The target is an antibiotic biosynthesis monooxygenase from Alphaproteobacteria, or possibly one domain of it.

Target sequence: MFVVTVTFTLKPGTRDTFLPLMVENASTSLREEAGCQQFDVCLGDDPETVFLYEVYDDSAAFSAHLESVHFQSFDTAVADMIATKVVHQYSEVIR

Starting nanobody, numbered sequentially along its chain: QVQLQESGGGLVQAGGSLRLSCKASGIKFSSYRTTWYRQAPGKERELVALISPNGDTKTVDSVKGRFTISRDNVQNTVYLEMNNLKPEDTAVYYCNADRSFLNEDYWGQGTQVTVSS

A model of the two together, with the target as the first chain:
């Protein structure tokens, strides 16, 4: 298992445009990527923060996600909406 | 070692054109999102245009129709064609290559563009 967490801090006023694009990327990943096990889009009280919890078969499956058309279209579309992005990767998962 | 080298900046009159180049060594631009940023004195660095690994492009509204980003995979070079330049386009222009979801982020030293009125 390979876990990826992402914390986006969005530019003010961009959440309503960002969120549908993020959800489409998440749902397409679950539907079309054999190696994508879980893709959660998590929202809290802060309207500028979006948290992702992603589970892949392995790091190669995450690399395939990054190379996919749906990810690259998403990434291009939202590039000017993001103030900061923090990515963590975990190769050891205890269940 | 990864290196990005910008070139093609300079002084140009308003309404003029420039072509910036960013040549890479140590990476293939076809595997990275490549972005041109600019920073004017006293301002924050701002995104101008980007090209994704699959060739999709985005240009910000302030330069749309005037600036075009492109990539030559054989020469491993990304270009910014700048037309109808205005004094407000005056800035240091930076080339950035990233795979930020893999914690890879590379920057050039920048090239100065100065547009005289």
């Amino acid at each position: 298992m390979f876990v990826v967490t992402v914390t986006f801090t969005l530019k003010p006023g961009t959440r309503d445009t960002f969120l549908p694009l993020m959800v489409e990327n998440a749902s397409t990943s679950l539907r079309e990527e054999a190696g994508c096990q879980q893709f959660d889009v998590c929202l809290g009280d802060d309207p500028e923060t979006v948290f992702l919890y992603e589970v892949y078969d392995d790091s190669a499956a995450f690399s395939a996600h990054l190379e996919s058309v749906h990810f690259q279209s998403f990434d291009t579309a939202v590039a000017d909406m993001i103030a900061t992005k923090v990515v963590h990767q975990y190769s050891e998962v205890i269940r | 070692q990864v290196q990005l080298q910008e070139s093609g900046g300079g002084l140009v009159q308003a309404g003029g054109s420039l072509r910036l180049s960013c040549k890479a060594s140590g990476i293939k631009f076809s595997s990275y999102r490549t972005t041109w940023y600019r920073q004017a004195p006293g301002k924050e660095r701002e995104l101008v245009a980007l090209i994704s690994p699959n060739g999709d492009t985005k240009t910000v509204d302030s330069v749309k129709g005037r600036f075009t980003i492109s990539r030559d995979n054989v020469q491993n070079t990304v270009y910014l064609e700048m037309n109808n330049l205005k004094p407000e386009d005056t800035a240091v222009y930076y080339c950035n290559a990233d795979r930020s979801f893999l914690n890879e982020d590379y920057w050039g030293q920048g090239t100065q563009v100065t547009v005289s009125s």

All structures and outcomes here come from a model's prediction and scoring of the interface, and none is confirmed by experiment.

The first step combines Leu50Ala in the binder's CDR2 with Ser100Thr in CDR3, and is far inferior to the starting design by the score. Originally, Leu50 rests against Thr76 on a target helix, and Ser100 hydrogen-bonds to Lys85 on a target strand. The model cannot place the variant reliably. Alanine's shorter reach or threonine's extra methyl could be responsible.

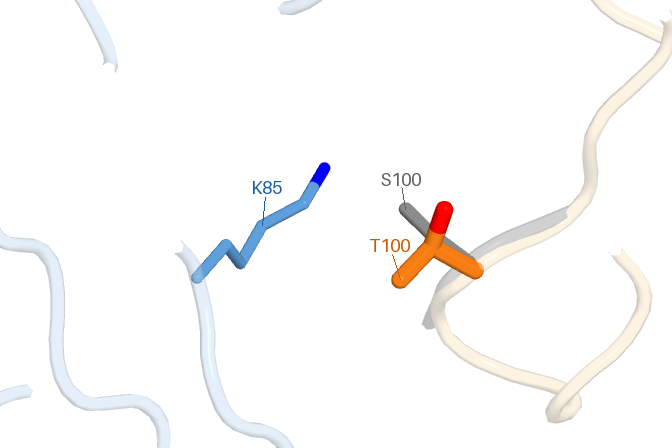
Ser100Thr near target Lys85, with the old side chain gray, the new one orange and the target's residues blue. Each close-up shows one of several predicted models, with close polar atoms joined by dashes; a bond that most other predictions lack is treated as absent in the text.

Arg33Ser in CDR1, together with Asp56Glu in CDR2, leaves the binder less likely to bind, by the model. Arg33 forms a salt bridge with target Asp75, whereas serine hardly reaches it. Glu56 gains a hydrogen bond and packing with target Ser73, but binder Leu102 loses its contact with target Phe62. The missing salt bridge plausibly outweighs the gains.

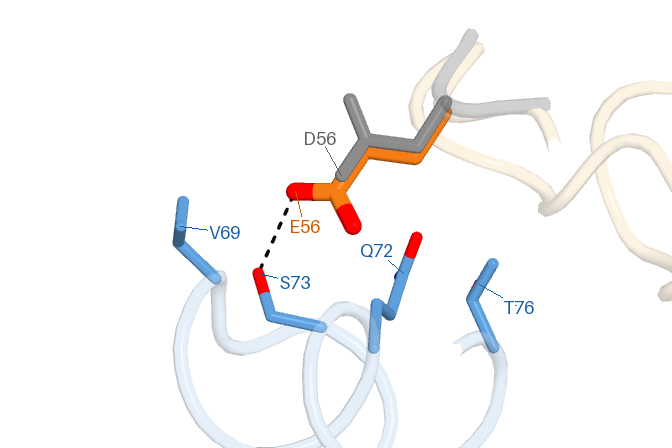
Asp56Glu beside target Val69, Gln72, Ser73 and Thr76.

Pairing Asp56Asn with Leu102Tyr in CDR3 gives a design that is inferior by the score. Asn56 makes no lasting contact. Leu102 lies against the target's helical Phe62 and Leu66, while tyrosine also reaches Val4, Val6, Phe71 and Val87 and hydrogen-bonds to Glu54 and His65. The nanobody now sits differently, however, so these contacts are not simply additions to the old interface.

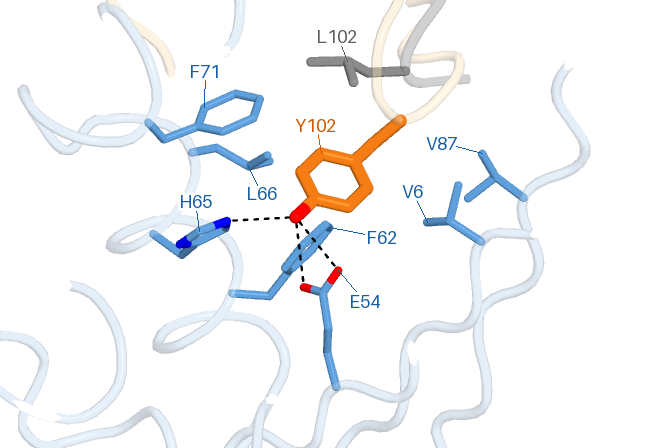
Leu102Tyr among target Glu54, Phe62, His65 and Leu66, with the old binder overlaid on the new pose.

With Lys58Arg alone in CDR2, the model rates binding as less likely. Both side chains lean on target Thr76 and form a salt bridge with Asp80, but only lysine hydrogen-bonds to the backbone of Ala77. Its compact amino group seems to fit this part of the helix better than arginine's broad, flat guanidinium.

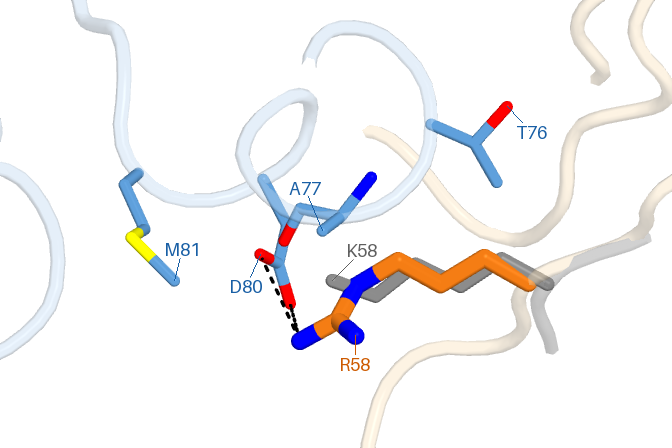
Lys58Arg near target Thr76, Ala77 and Asp80.

Phe101Gly in CDR3 scores about level with the running best, which remains the starting design. The phenyl ring contacts target Val6, Phe8, Leu66, Phe71 and Lys85, and glycine gives all of this up while keeping the backbone hydrogen bond to Gln89. Binder Ser100 now meets target Phe71, and binder Arg33 is no longer close to the like-charged Lys85. These shifts may compensate, though the contacts do not fully explain why the ring is so dispensable.

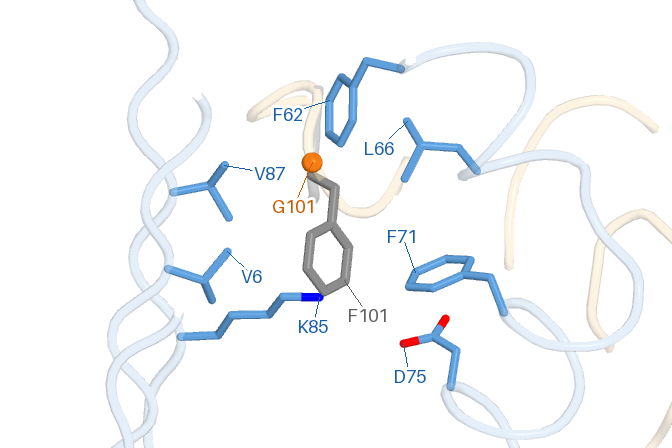
Phe101Gly facing target Val6, Phe62, Leu66 and Phe71.

The next step, Pro53Ile in CDR2 with Phe101Ile, is much less likely to bind, by the model. Pro53 normally sits against target Gln72, but this variant has no dependable predicted position. Since glycine is tolerated at 101, loss of the ring alone is an unlikely cause. Removing proline's constraint on CDR2, or introducing a branched side chain at 101, may matter more.

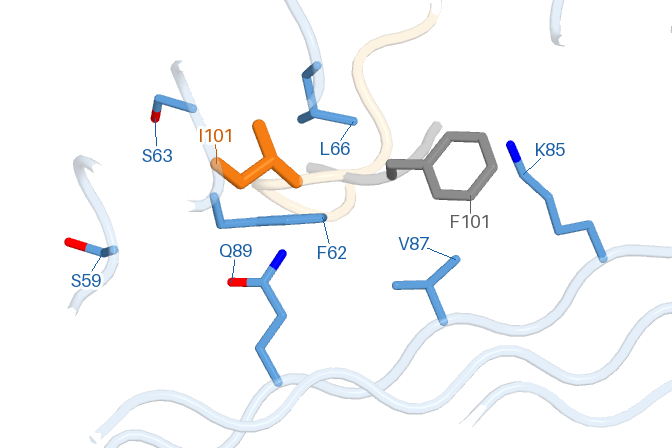
Phe101Ile near target Phe62, Leu66, Val87 and Gln89.

Leu50Arg and Asn54Thr, both in CDR2, produce a far inferior design by the score. The model finds no convincing arrangement to replace the one in which Leu50 meets target Thr76 and Asn54 lies against Gln72, bonding to it through the backbone. A charge in place of leucine could be disruptive, as could a branched residue in the loop.

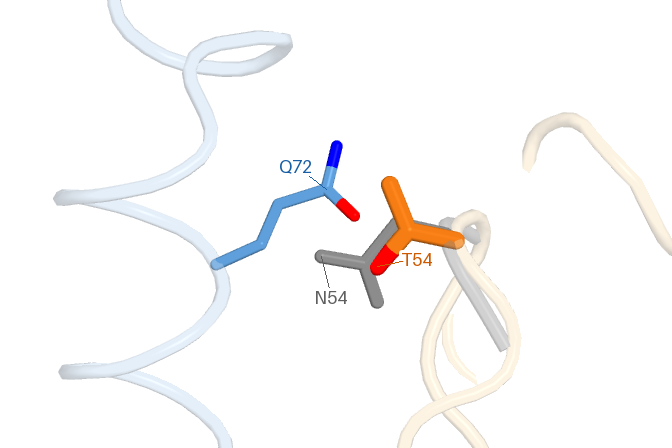
Asn54Thr beside target Gln72, with the variant superimposed on the earlier design's pose.

By the model, Arg33Leu on its own makes binding less likely. Leucine only grazes target Asp75, Thr76 and Ala79, and a new contact between the binder's framework Leu47 and target Asp80 does not make up the difference. Both replacements of Arg33 remove its salt bridge to Asp75, suggesting that this pairing is worth the proximity to the target's positive Lys85.

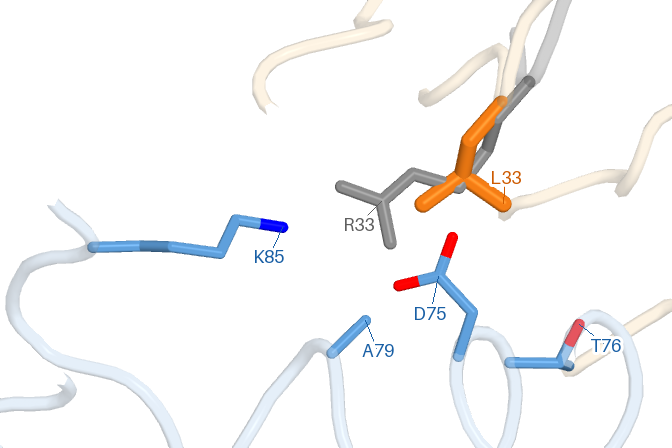
Arg33Leu near target Asp75, Thr76, Ala79 and Lys85.

Combining Leu50Lys with Phe101Tyr is far inferior to the running best by the score. The placement of the nanobody becomes too uncertain to read contacts from. Lysine puts a charge where leucine lies against target Thr76, and tyrosine adds a hydroxyl to a ring in largely nonpolar surroundings. This step alone cannot separate their effects.

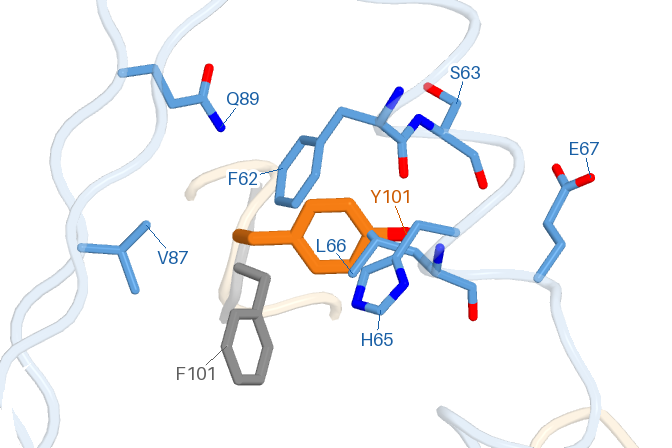
Phe101Tyr near target Phe62, Leu66 and Gln89, with the variant superimposed on the earlier design's pose.

Asp56His with Phe101Tyr is more likely to bind, by the model, and becomes the running best. Histidine, like aspartate, only brushes target Ser73 and Thr76. Tyr101 keeps the backbone bond to target Gln89 and trades Phe8 for Phe62 and Val87, while binder Arg33 settles against Asp75. Either the ring's new fit or the removal of charge at 56 could help. Tyrosine is evidently tolerated, which points to Leu50Lys as the likely problem in the previous step.

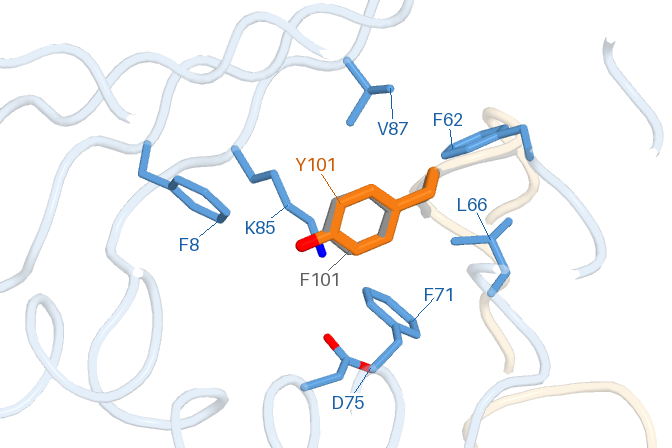
Phe101Tyr among target Phe8, Phe62, Leu66, Phe71, Lys85 and Val87.

On this background, the CDR3 substitutions Leu102Ile and Asn103Arg are inferior by the score. Arg103 hydrogen-bonds to the backbone of target Val87, a residue that asparagine only skims. Isoleucine, which branches closer to the backbone, loses leucine's close fit against target Phe62 and Leu66. That lost nonpolar contact may cost more than the new bond provides.

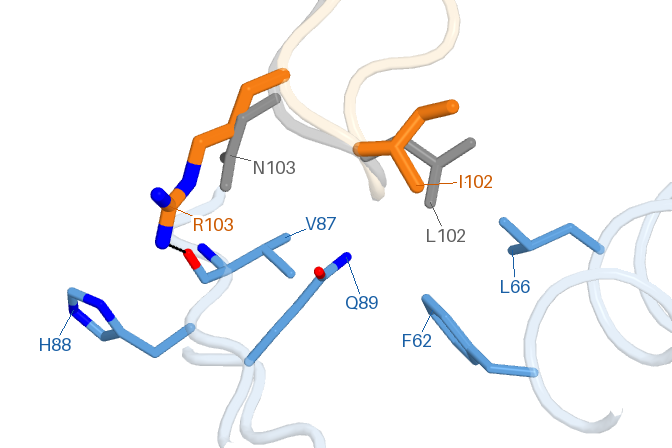
Leu102Ile and Asn103Arg near target Phe62, Leu66, Val87 and Gln89.

Ser100Trp plus Asn103Phe lowers the modelled likelihood of binding. Tryptophan gives up serine's hydrogen bond to target Lys85, bonds to Asp75 instead, and covers Val6, Phe8, Lys85 and Val87. Phe103 lies against target Val87 and Gln89. Meanwhile, binder Tyr101 loses Lys85 and Val87, so the added rings appear to compete with it for the same surface.

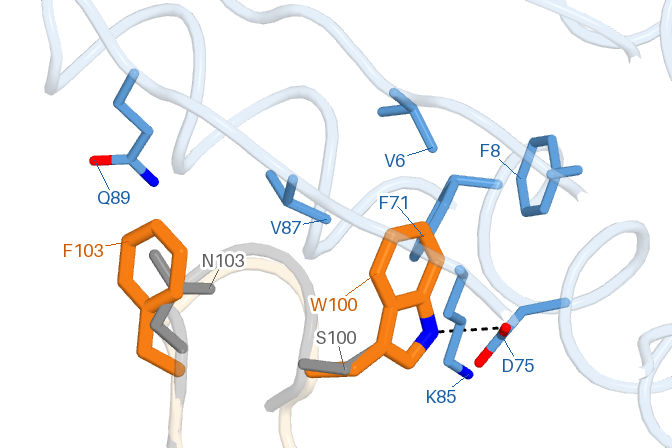
Ser100Trp and Asn103Phe beside target Val6, Phe8, Asp75, Lys85, Val87 and Gln89.

Asp105Glu in CDR3 is superior by the score and is carried forward. Neither acidic side chain makes a persistent contact with the target. Elsewhere, binder His56 comes to rest on target Thr76. The effect is presumably indirect, perhaps through loop shape, and the contacts do not establish a cause.

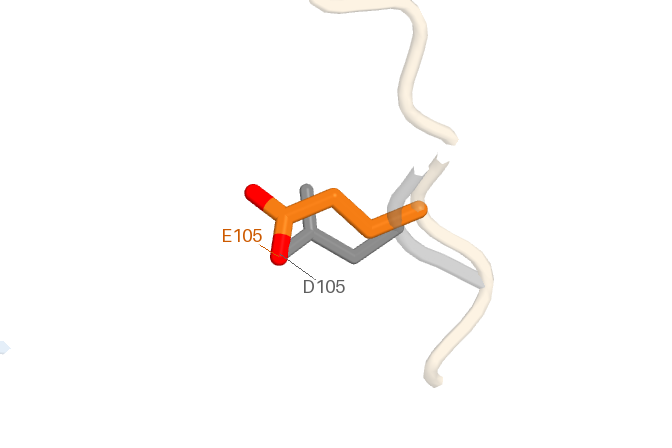
Asp105Glu, with no target residue close enough to be drawn.

Introducing Pro53Arg and Tyr101Leu makes the design much less likely to bind, by the model. Leu101 preserves tyrosine's contacts, and binder Ser100 gains target Phe71 and Asp75. The CDR2 side fares differently: Arg53 exchanges proline's contact with target Gln72 for a salt bridge to Glu67, and binder His56 leaves Thr76. This suggests a disturbed CDR2, although neither substitution is tested alone.

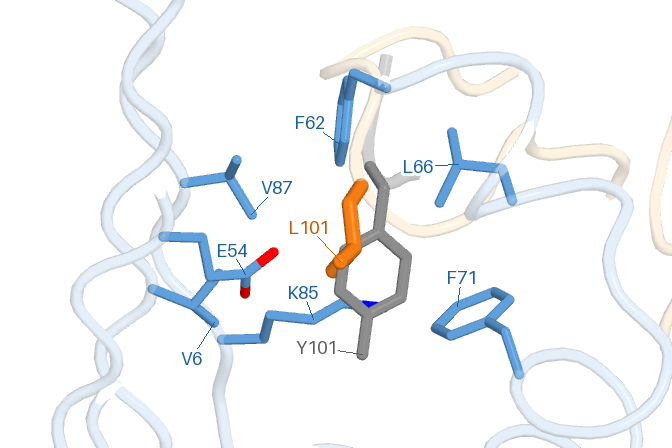
Tyr101Leu among target Val6, Phe62, Leu66, Phe71, Lys85 and Val87.

The score rates Pro53Ile with Lys58Asp as far inferior, and the model settles on no trustworthy complex. Aspartate puts a negative charge where lysine pairs with target Asp80, so repulsion is plausible. The proline that meets target Gln72 is also gone, as in other heavy losses, and either change could contribute.

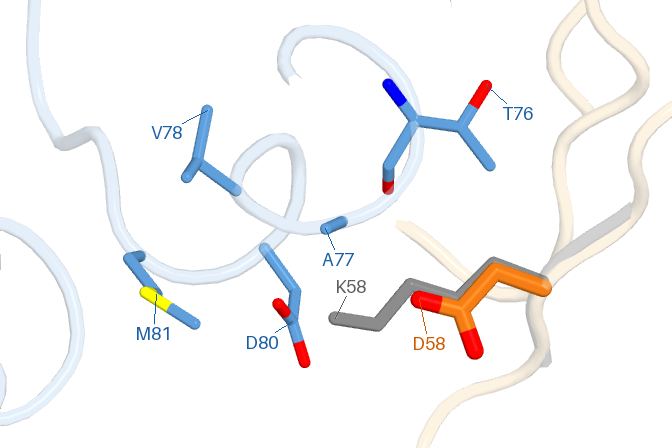
Lys58Asp near target Thr76, Ala77 and Asp80, with the variant superimposed on the earlier design's pose.

Ser52Ala and His56Leu in CDR2 give a design that is more likely to bind, by the model, and it takes over as the running best. Alanine, like serine, only lightly touches target Gln72 and Thr76. Leucine retains histidine's contact with Ser73 but not with Thr76. Less polar side chains may be easier to bury against this helix, but the contacts show no clear reason for the gain or which substitution provides it.

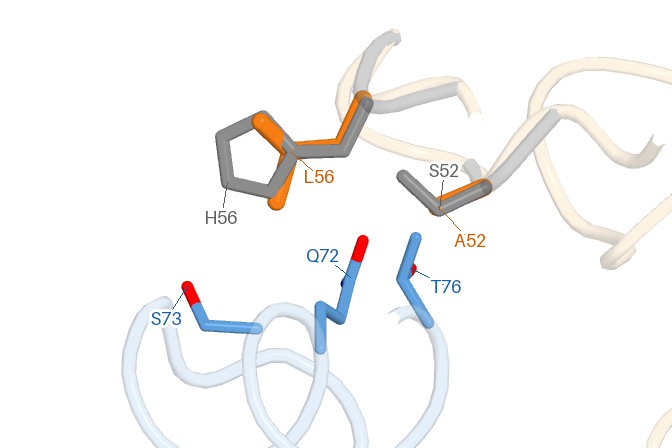
His56Leu and Ser52Ala beside target Gln72, Ser73 and Thr76.

This design is the overall best. It carries Ser52Ala, Asp56Leu, Phe101Tyr and Asp105Glu relative to the start, is far superior to it by the score, and has a confidently predicted interface.

Final sequence: QVQLQESGGGLVQAGGSLRLSCKASGIKFSSYRTTWYRQAPGKERELVALIAPNGLTKTVDSVKGRFTISRDNVQNTVYLEMNNLKPEDTAVYYCNADRSYLNEEYWGQGTQVTVSS

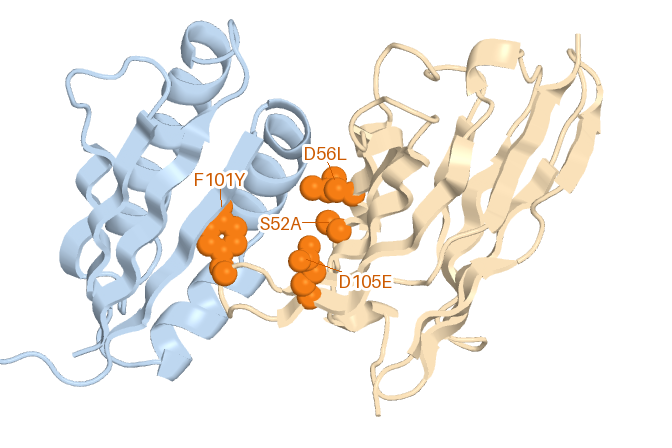
The whole final complex, with the target pale blue, the binder pale orange and side chains that differ from the start as orange spheres.

Along the target's helical stretch from Gln72 to Asp80, the predictions favor positive charges of the right shape: binder Arg33 against Asp75, and Lys58 against Asp80 and the Ala77 backbone. Around them, binder Leu47 meets Ala79, Leu50 meets Thr76, and Pro53 and Asn54 meet Gln72. Every variant replacing Leu50 or Pro53 scores far lower, though always with a second substitution present. The best design also has nonpolar residues at binder positions 52 and 56, and glutamate away from the interface at 105.

At the target's nonpolar patch of Val6, Phe62, Leu66 and Phe71, the favored CDR3 has Tyr101 and Leu102, with a small polar Ser100 bonding to target Lys85. Position 101 keeps its backbone bond to target Gln89 even as glycine, so its side chain seems less essential than its many contacts imply. The predictions argue against removing Arg33, replacing Lys58 even with arginine, putting charge at 50, or crowding Tyr101 with further aromatic rings.